# Mutating a minibinder against a CYTH domain-containing protein

The target is a CYTH domain-containing protein from Gammaproteobacteria.

Target sequence: MELERKYTFKNIPDTWSLNTALYRSINLEGKLPGFVPELDMDIQVFDYDNHLFEVIEPASKGYISFIPQTNGKVAVKQKWFEENTELRKETIHYDCELTDAEFEKKATELAQGQVKRMAPFRRKRFDVNFESLDTGNIFGVYFDICRNLDEPEKYAFSQCEVEYCRSRTMFDFQKVMEEYEVICAYVKDFLIQQGMEFEQDLFSKLDFARNTYLAQQQEGK

Starting binder sequence: LIIEIEKKKDGRFELRVYVKDDDDDDDDDLIPIAKVRFFYGFDLYDILEFIAKVVKVLLGIDLDVDEVYEEAKEEFDNDDDDDDDVKIVLNFDN

The two are predicted to dock like this:
Amino acid sequence: MELERKYTFKNIPDTWSLNTALYRSINLEGKLPGFVPELDMDIQVFDYDNHLFEVIEPASKGYISFIPQTNGKVAVKQKWFEENTELRKETIHYDCELTDAEFEKKATELAQGQVKRMAPFRRKRFDVNFESLDTGNIFGVYFDICRNLDEPEKYAFSQCEVEYCRSRTMFDFQKVMEEYEVICAYVKDFLIQQGMEFEQDLFSKLDFARNTYLAQQQEGK
Amino acid sequence: LIIEIEKKKDGRFELRVYVKDDDDDDDDDLIPIAKVRFFYGFDLYDILEFIAKVVKVLLGIDLDVDEVYEEAKEEFDNDDDDDDDVKIVLNFDN
Repeated sequence: MELERKYTFKNIPDTWSLNTALYRSINLEGKLPGFVPELDMDIQVFDYDNHLFEVIEPASKGYISFIPQTNGKVAVKQKWFEENTELRKETIHYDCELTDAEFEKKATELAQGQVKRMAPFRRKRFDVNFESLDTGNIFGVYFDICRNLDEPEKYAFSQCEVEYCRSRTMFDFQKVMEEYEVICAYVKDFLIQQGMEFEQDLFSKLDFARNTYLAQQQEGK
Repeated sequence: LIIEIEKKKDGRFELRVYVKDDDDDDDDDLIPIAKVRFFYGFDLYDILEFIAKVVKVLLGIDLDVDEVYEEAKEEFDNDDDDDDDVKIVLNFDN
């Protein structure tokens, strides 16, 4: 089951301050009764460069990302769509010995087809998972900023996502939907109270990378 | 205010923020405020800038990032055992 609601910001906010203020409002101020931060998963922070290759042939097979690690090696992330299902598969292989010049060849091998390198970006993501005390249903609230590596002030987007992650106990679709609407409504009201301007949409990191690539080609890059 | 900084042997940082109970002068009675795990592209200065924002929002405390960085950096520079996790503790009295 994939429940995901996205709020795409019109202007790039201070997402780290927003996330910690949301965390404070729920965890310390008790403003969403019945929800607590997930044990041992309080706050996760991601900051990395993403060199993304869209799989062009076979079409709709997904994308392959190369993510430089702090130790000088590369994580290789693959995301596929199963042709006869809506399911996605994801794998990550850490500590690969690759240089940037080798990315396209490796992506072509993994895709077994044509790939296209999209505009690379720096991604900063701030994650907090909240758990319902009543049911053990776990929901993620994620704040994201992506900035193009070449023109970070010109091409950027930021988004808040609310996601159903899993149930610690038995899955109950009706309770999951009820609690999902509760936390989504709370997050939406929180963002409004913080003075944010946003739209609820389906905009993705792949869309961002592709749109940026196309815009840069149109400008003679 | 107590900030625990742990550098894992793979180079990643974890941070833990505690405050002391006002009615207790024993270090064993710490109130946990936040645990933060950092992935990829963070160096020591980056994580200190981040935690300064968190502490400001959660506790209303202003940290001098440059001063805290120099203290933390010196502690990590004096411990260069690459095979083990390294943990330092920064204590900020009221």

All structures and effects described here come from a prediction model, and real binding may differ.

## 1. What does mutating binder isoleucine 33 to glutamate do?

Predicted binding is weaker, so the starting sequence remains the working design. Ile33, on the binder's third strand, only grazes target Tyr23, and the model cannot place the mutant reliably. A charge may be unwelcome beside this largely nonpolar part of the target helix.

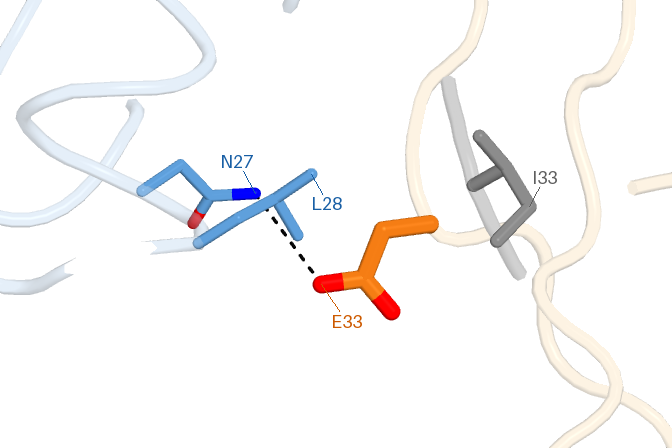
Isoleucine 33 to glutamate near target Asn27 and Leu28, with the old side chain gray, the new one orange and target residues blue. Here and below, any dashes link polar atoms that lie close in one sampled model; a bond that most other predictions lack is treated as absent in the text.

## 2. What follows from lysine 35 to glutamate, phenylalanine 38 to leucine and phenylalanine 39 to glutamate?

Predicted affinity decreases sharply, and all three are dropped. They lie on the third strand, where the backbones of Lys35 and Phe39 pair with target Ile43, Val45 and Asp47. Phe38 rests against target Val45, and Phe39 against Gln44 and Phe46. The mutant has no dependable placement. Losing aromatic surface and adding acids beside an acidic target segment could both contribute.

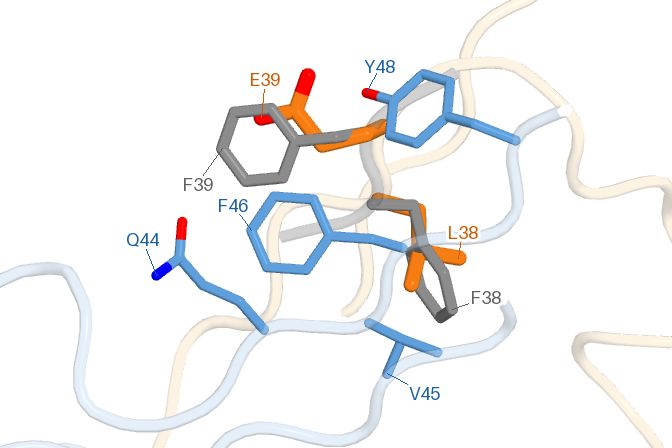
Phenylalanine 39 to glutamate and phenylalanine 38 to leucine, with target Gln44, Val45, Phe46 and Tyr48.

## 3. How do isoleucine 33 to leucine, phenylalanine 42 to tyrosine and leucine 58 to alanine fare?

This is a poorer predicted binder, and it is set aside. Besides Ile33 at the margin, the step alters loop residue Phe42, which contacts target Trp16, Val45, Phe46 and Asp47, and first-helix residue Leu58, which meets target Tyr23, Arg24 and Leu28. A buried hydroxyl or the space left by alanine might be costly, but the mutant's position is too uncertain to tell.

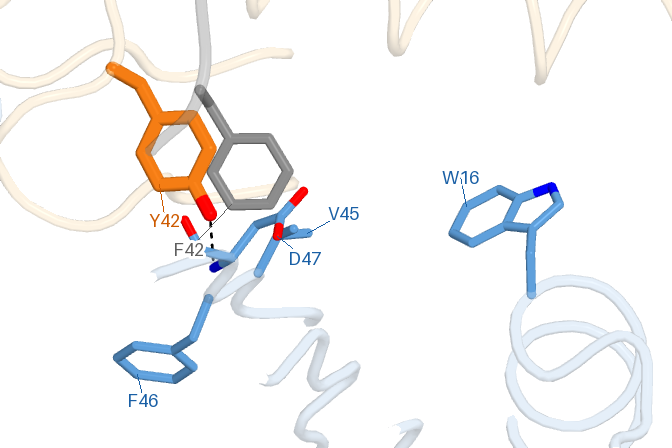
Phenylalanine 42 to tyrosine, with target Trp16, Val45, Phe46 and Asp47.

## 4. What comes of phenylalanine 50 to tyrosine and lysine 53 to valine?

Predicted binding is stronger, and both mutations enter the working design. They sit in the binder's first helix. Tyr50 keeps the old ring's contacts with target Trp16 and Phe126, loses Val45, and hydrogen bonds to Trp16 through its backbone. Val53 trades lysine's salt bridge to target Asp14 for contact with Trp16 and Ser17, while binder Val54 loses target Thr20. A closer fit around the tryptophan may outweigh the lost charge pair, though neither mutation is tested alone.

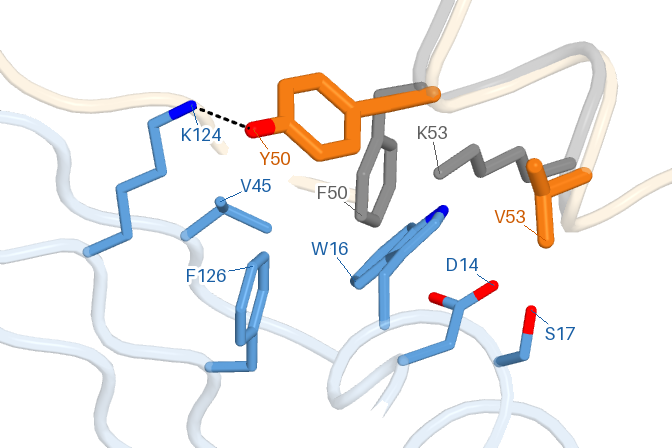
Phenylalanine 50 to tyrosine and lysine 53 to valine, with target Asp14, Trp16, Ser17 and Phe126.

## 5. What is the effect of phenylalanine 39 to tyrosine, valine 54 to alanine and glutamate 67 to aspartate?

Predicted affinity increases, so all three are carried forward. On the third strand, Tyr39 still lies against target Gln44 and Phe46 and adds a hydrogen bond to Gln44, although binder residues 39 and 41 lose their backbone bonds to target Asp47. Ala54 touches target Trp16 as valine did, and position 67, in the second helix, makes no lasting contact. The new hydrogen bond is a plausible cause, but the step does not isolate it.

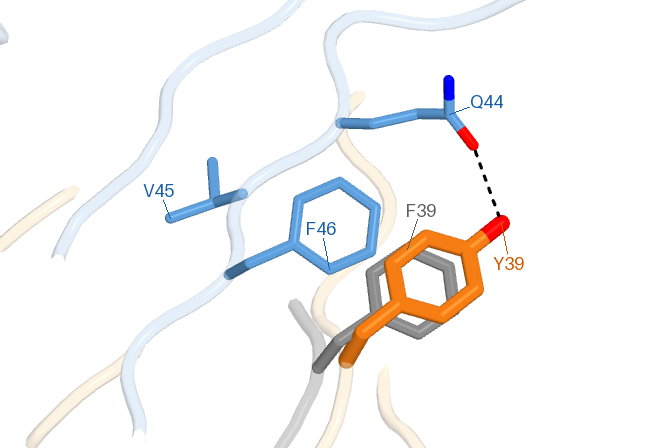
Phenylalanine 39 to tyrosine, with target Gln44, Val45 and Phe46.

## 6. What happens with lysine 35 to arginine, arginine 37 to phenylalanine and leucine 58 to tyrosine?

The combination is computed to be strongly unfavorable and is discarded. On the third strand, Arg35 keeps lysine's salt bridge to target Asp42 and adds one to Asp40. Phe37 touches target Gln44 but gives up arginine's salt bridge to Asp42 and hydrogen bond to the Asp40 backbone. Tyr58 meets the same target residues as leucine, while binder Ile33 gains target Asn27 and Leu28 and binder Ala54 loses Trp16. Removing the charge at 37 or crowding position 58 may be responsible, but the contacts hardly explain so large a drop.

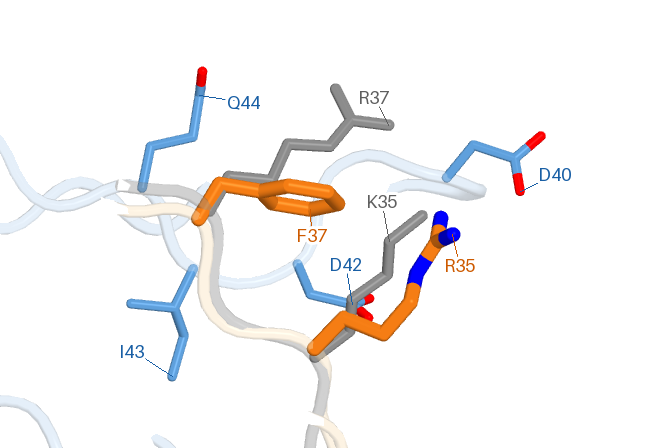
Arginine 37 to phenylalanine and lysine 35 to arginine, with target Asp40, Asp42, Ile43 and Gln44.

## 7. What does valine 57 to isoleucine change?

By the model, this version is more likely to bind, and it becomes the working design. From the first helix, Ile57 keeps contact with target Ser17 and Thr20, loses Ala21, and forms a hydrogen bond from its backbone to Arg24. Binder Val53 lets go of target Ser17. The extra carbon may help fill the space between the binder and target helices.

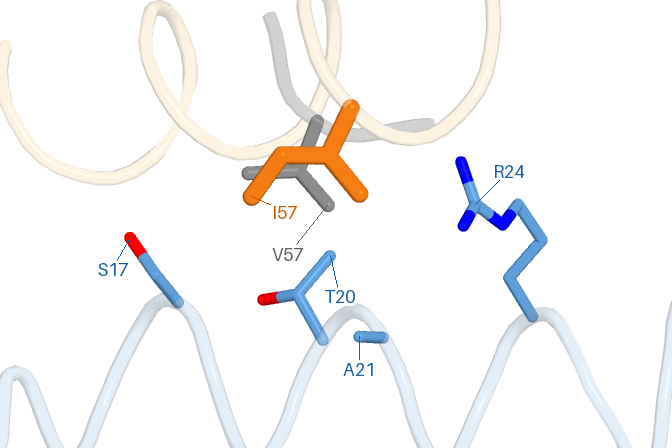
Valine 57 to isoleucine, with target Ser17, Thr20, Ala21 and Arg24.

## 8. How does aspartate 82 to glutamate affect the design?

Predicted binding is essentially unchanged, and Asp82 stays. Neither acid makes lasting contact with the target from this binder loop, so the extra length probably has nothing to act on.

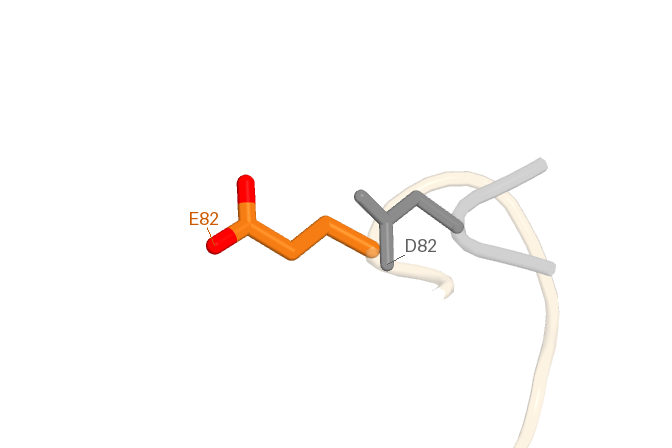
Aspartate 82 to glutamate, with no target residue near enough to draw.

## 9. What about glutamate 14 to valine?

The mutation is computed to be roughly neutral and is not kept. Neither side chain at this second-strand position engages the target steadily. Binder Val36 picks up a contact with target Trp16, to no evident benefit.

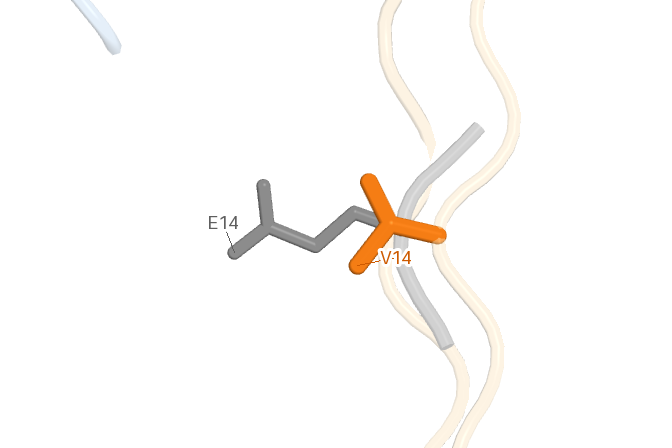
Glutamate 14 to valine, with no target residue in range.

## 10. What results from leucine 1 to methionine?

Predicted affinity holds about level, so the working design retains Leu1. This swap exchanges one nonpolar side chain for another at the start of the binder's first strand, where neither maintains contact with the target.

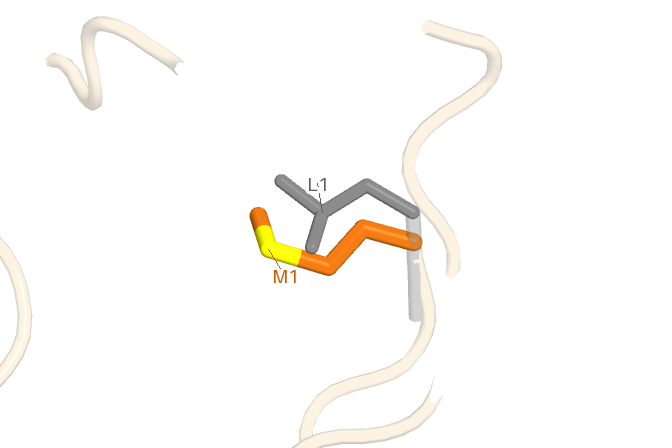
Leucine 1 to methionine, with no target residue close by.

## 11. How does the design respond to valine 36 to tyrosine?

The mutant is a better predicted binder and takes over as the working design. Val36, on the third strand, touches only target Ile43, whereas the larger ring also reaches Trp16. Binder Tyr39 and Gly41 regain their backbone bonds to target Asp47, although binder Glu14 now approaches the similarly charged target Asp42. Spanning the target's strand and helix probably helps seat the binder.

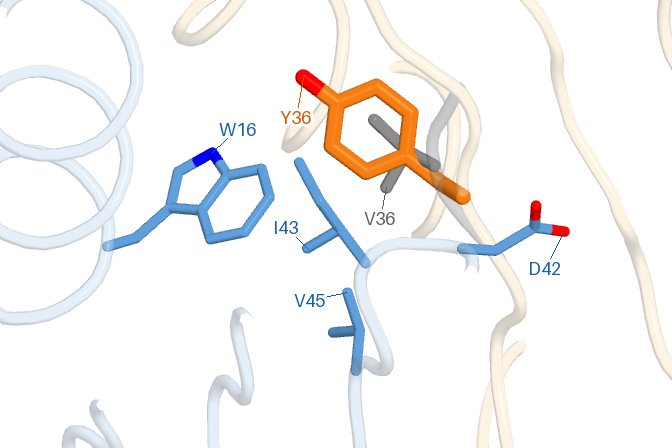
Valine 36 to tyrosine, with target Trp16, Asp42, Ile43 and Val45.

## 12. What does asparagine 78 to glutamate do?

By the model, the design is about as likely to bind as before, and the mutation is left out. Position 78, in the second helix, has no persistent target contact either way. Binder Tyr39 loses its backbone bond to target Asp47, which suggests that this bond alone is not decisive.

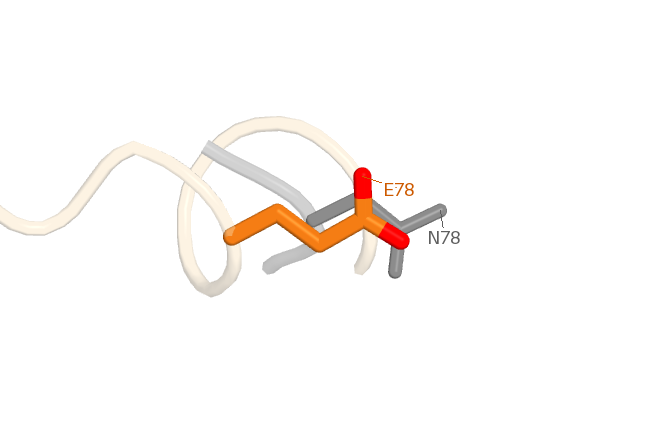
Asparagine 78 to glutamate, with no target residue near enough to show.

## 13. What follows from arginine 37 to lysine and isoleucine 57 to aspartate?

Predicted affinity decreases, and neither is adopted. Lys37 preserves both the salt bridge to target Asp42 and the strand pairing. Asp57 replaces isoleucine's snug contact with target Ser17 and Thr20 with a hydrogen bond to Ser17, and neighboring Leu58 loses target Tyr23 and Leu28. Binder Glu14 is no longer close to target Asp42. The loosened helix contacts make aspartate the likelier cause, though this is an inference from a double mutation.

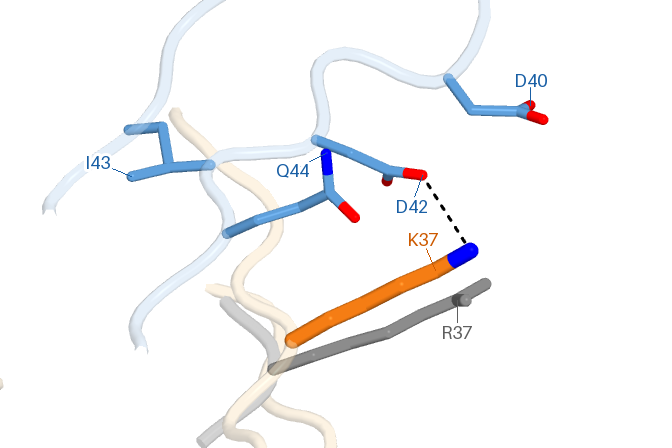
Arginine 37 to lysine, with target Asp40, Asp42, Ile43 and Gln44.

## 14. What comes of aspartate 25 to valine and tyrosine 36 to valine?

Predicted binding is weaker, so the working design stands. Loop position 25 has no regular target contact before or after. Val36 keeps target Ile43 but no longer reaches Trp16, and binder Tyr39 and Gly41 lose their backbone bonds to target Asp47. This mirrors step 11 and points to the missing ring.

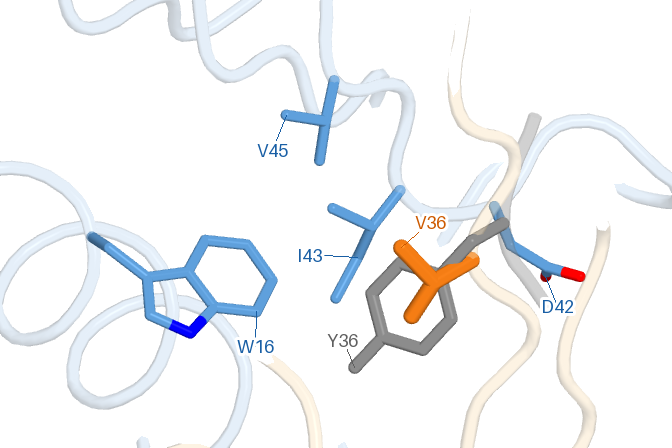
Tyrosine 36 to valine, with target Trp16, Asp42, Ile43 and Val45.

## 15. What is the effect of leucine 30 to valine?

Predicted binding changes little, and Leu30 remains. Although on the third strand, this position makes no sustained target contact. Binder Ile33 gains a hydrogen bond to target Asn27 and binder Lys35 a salt bridge to target Asp42, without a clear advantage.

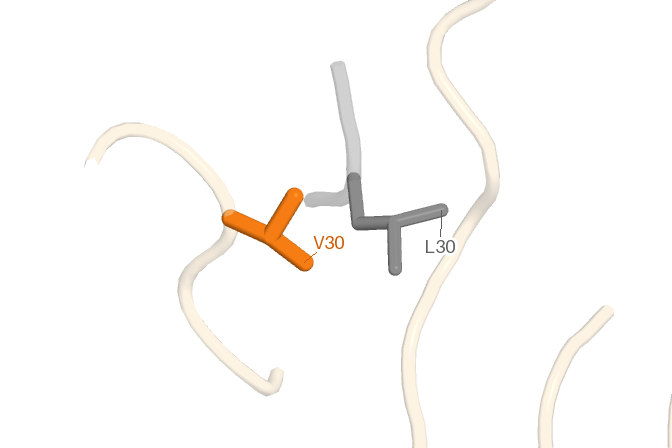
Leucine 30 to valine, with no target residue within drawing range.

## The resulting design

The best design overall comes from step 11 and combines the mutations of steps 4, 5, 7 and 11. Its predicted binding is far stronger than the starting binder's, and the model is confident of the interface.

Final binder sequence: LIIEIEKKKDGRFELRVYVKDDDDDDDDDLIPIAKYRFYYGFDLYDILEYIAVAVKILLGIDLDVDDVYEEAKEEFDNDDDDDDDVKIVLNFDN

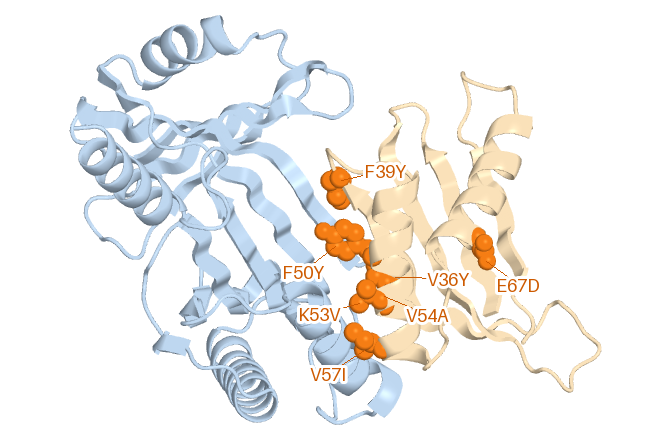
The final complex, with the target pale blue, the binder pale orange and side chains that differ from the start as orange spheres.

## What this target wants from a binder

The predictions favor a binder strand whose backbone pairs with target Ile43, Val45 and Asp47, here through residues 35, 37, 39 and 41. Binder positions 35 and 37 appear suited to positive side chains near target Asp42. Aromatic rings at 38, 39, 40 and 42 cover the target surface around Val45, Phe46 and Tyr48, and tyrosine at 39 can also hydrogen bond to Gln44.

Against the target helix, the predictions favor nonpolar and aromatic surface. Binder Tyr36, Tyr50, Val53 and Ala54 surround target Trp16, Ile57 meets Ser17 and Thr20, and Leu58 extends the contact to Tyr23, Arg24 and Leu28. Tyr36 and Ile57 have the clearest support, since each strengthens predicted binding as a single mutation.

The predictions argue against glutamate at binder position 33 and against shrinking Tyr36 to valine. Acids at 35, 39 or 57, phenylalanine at 37, and alanine or tyrosine at 58 also look risky, though each appears only alongside other mutations. Single changes at positions without steady target contact make little predicted difference.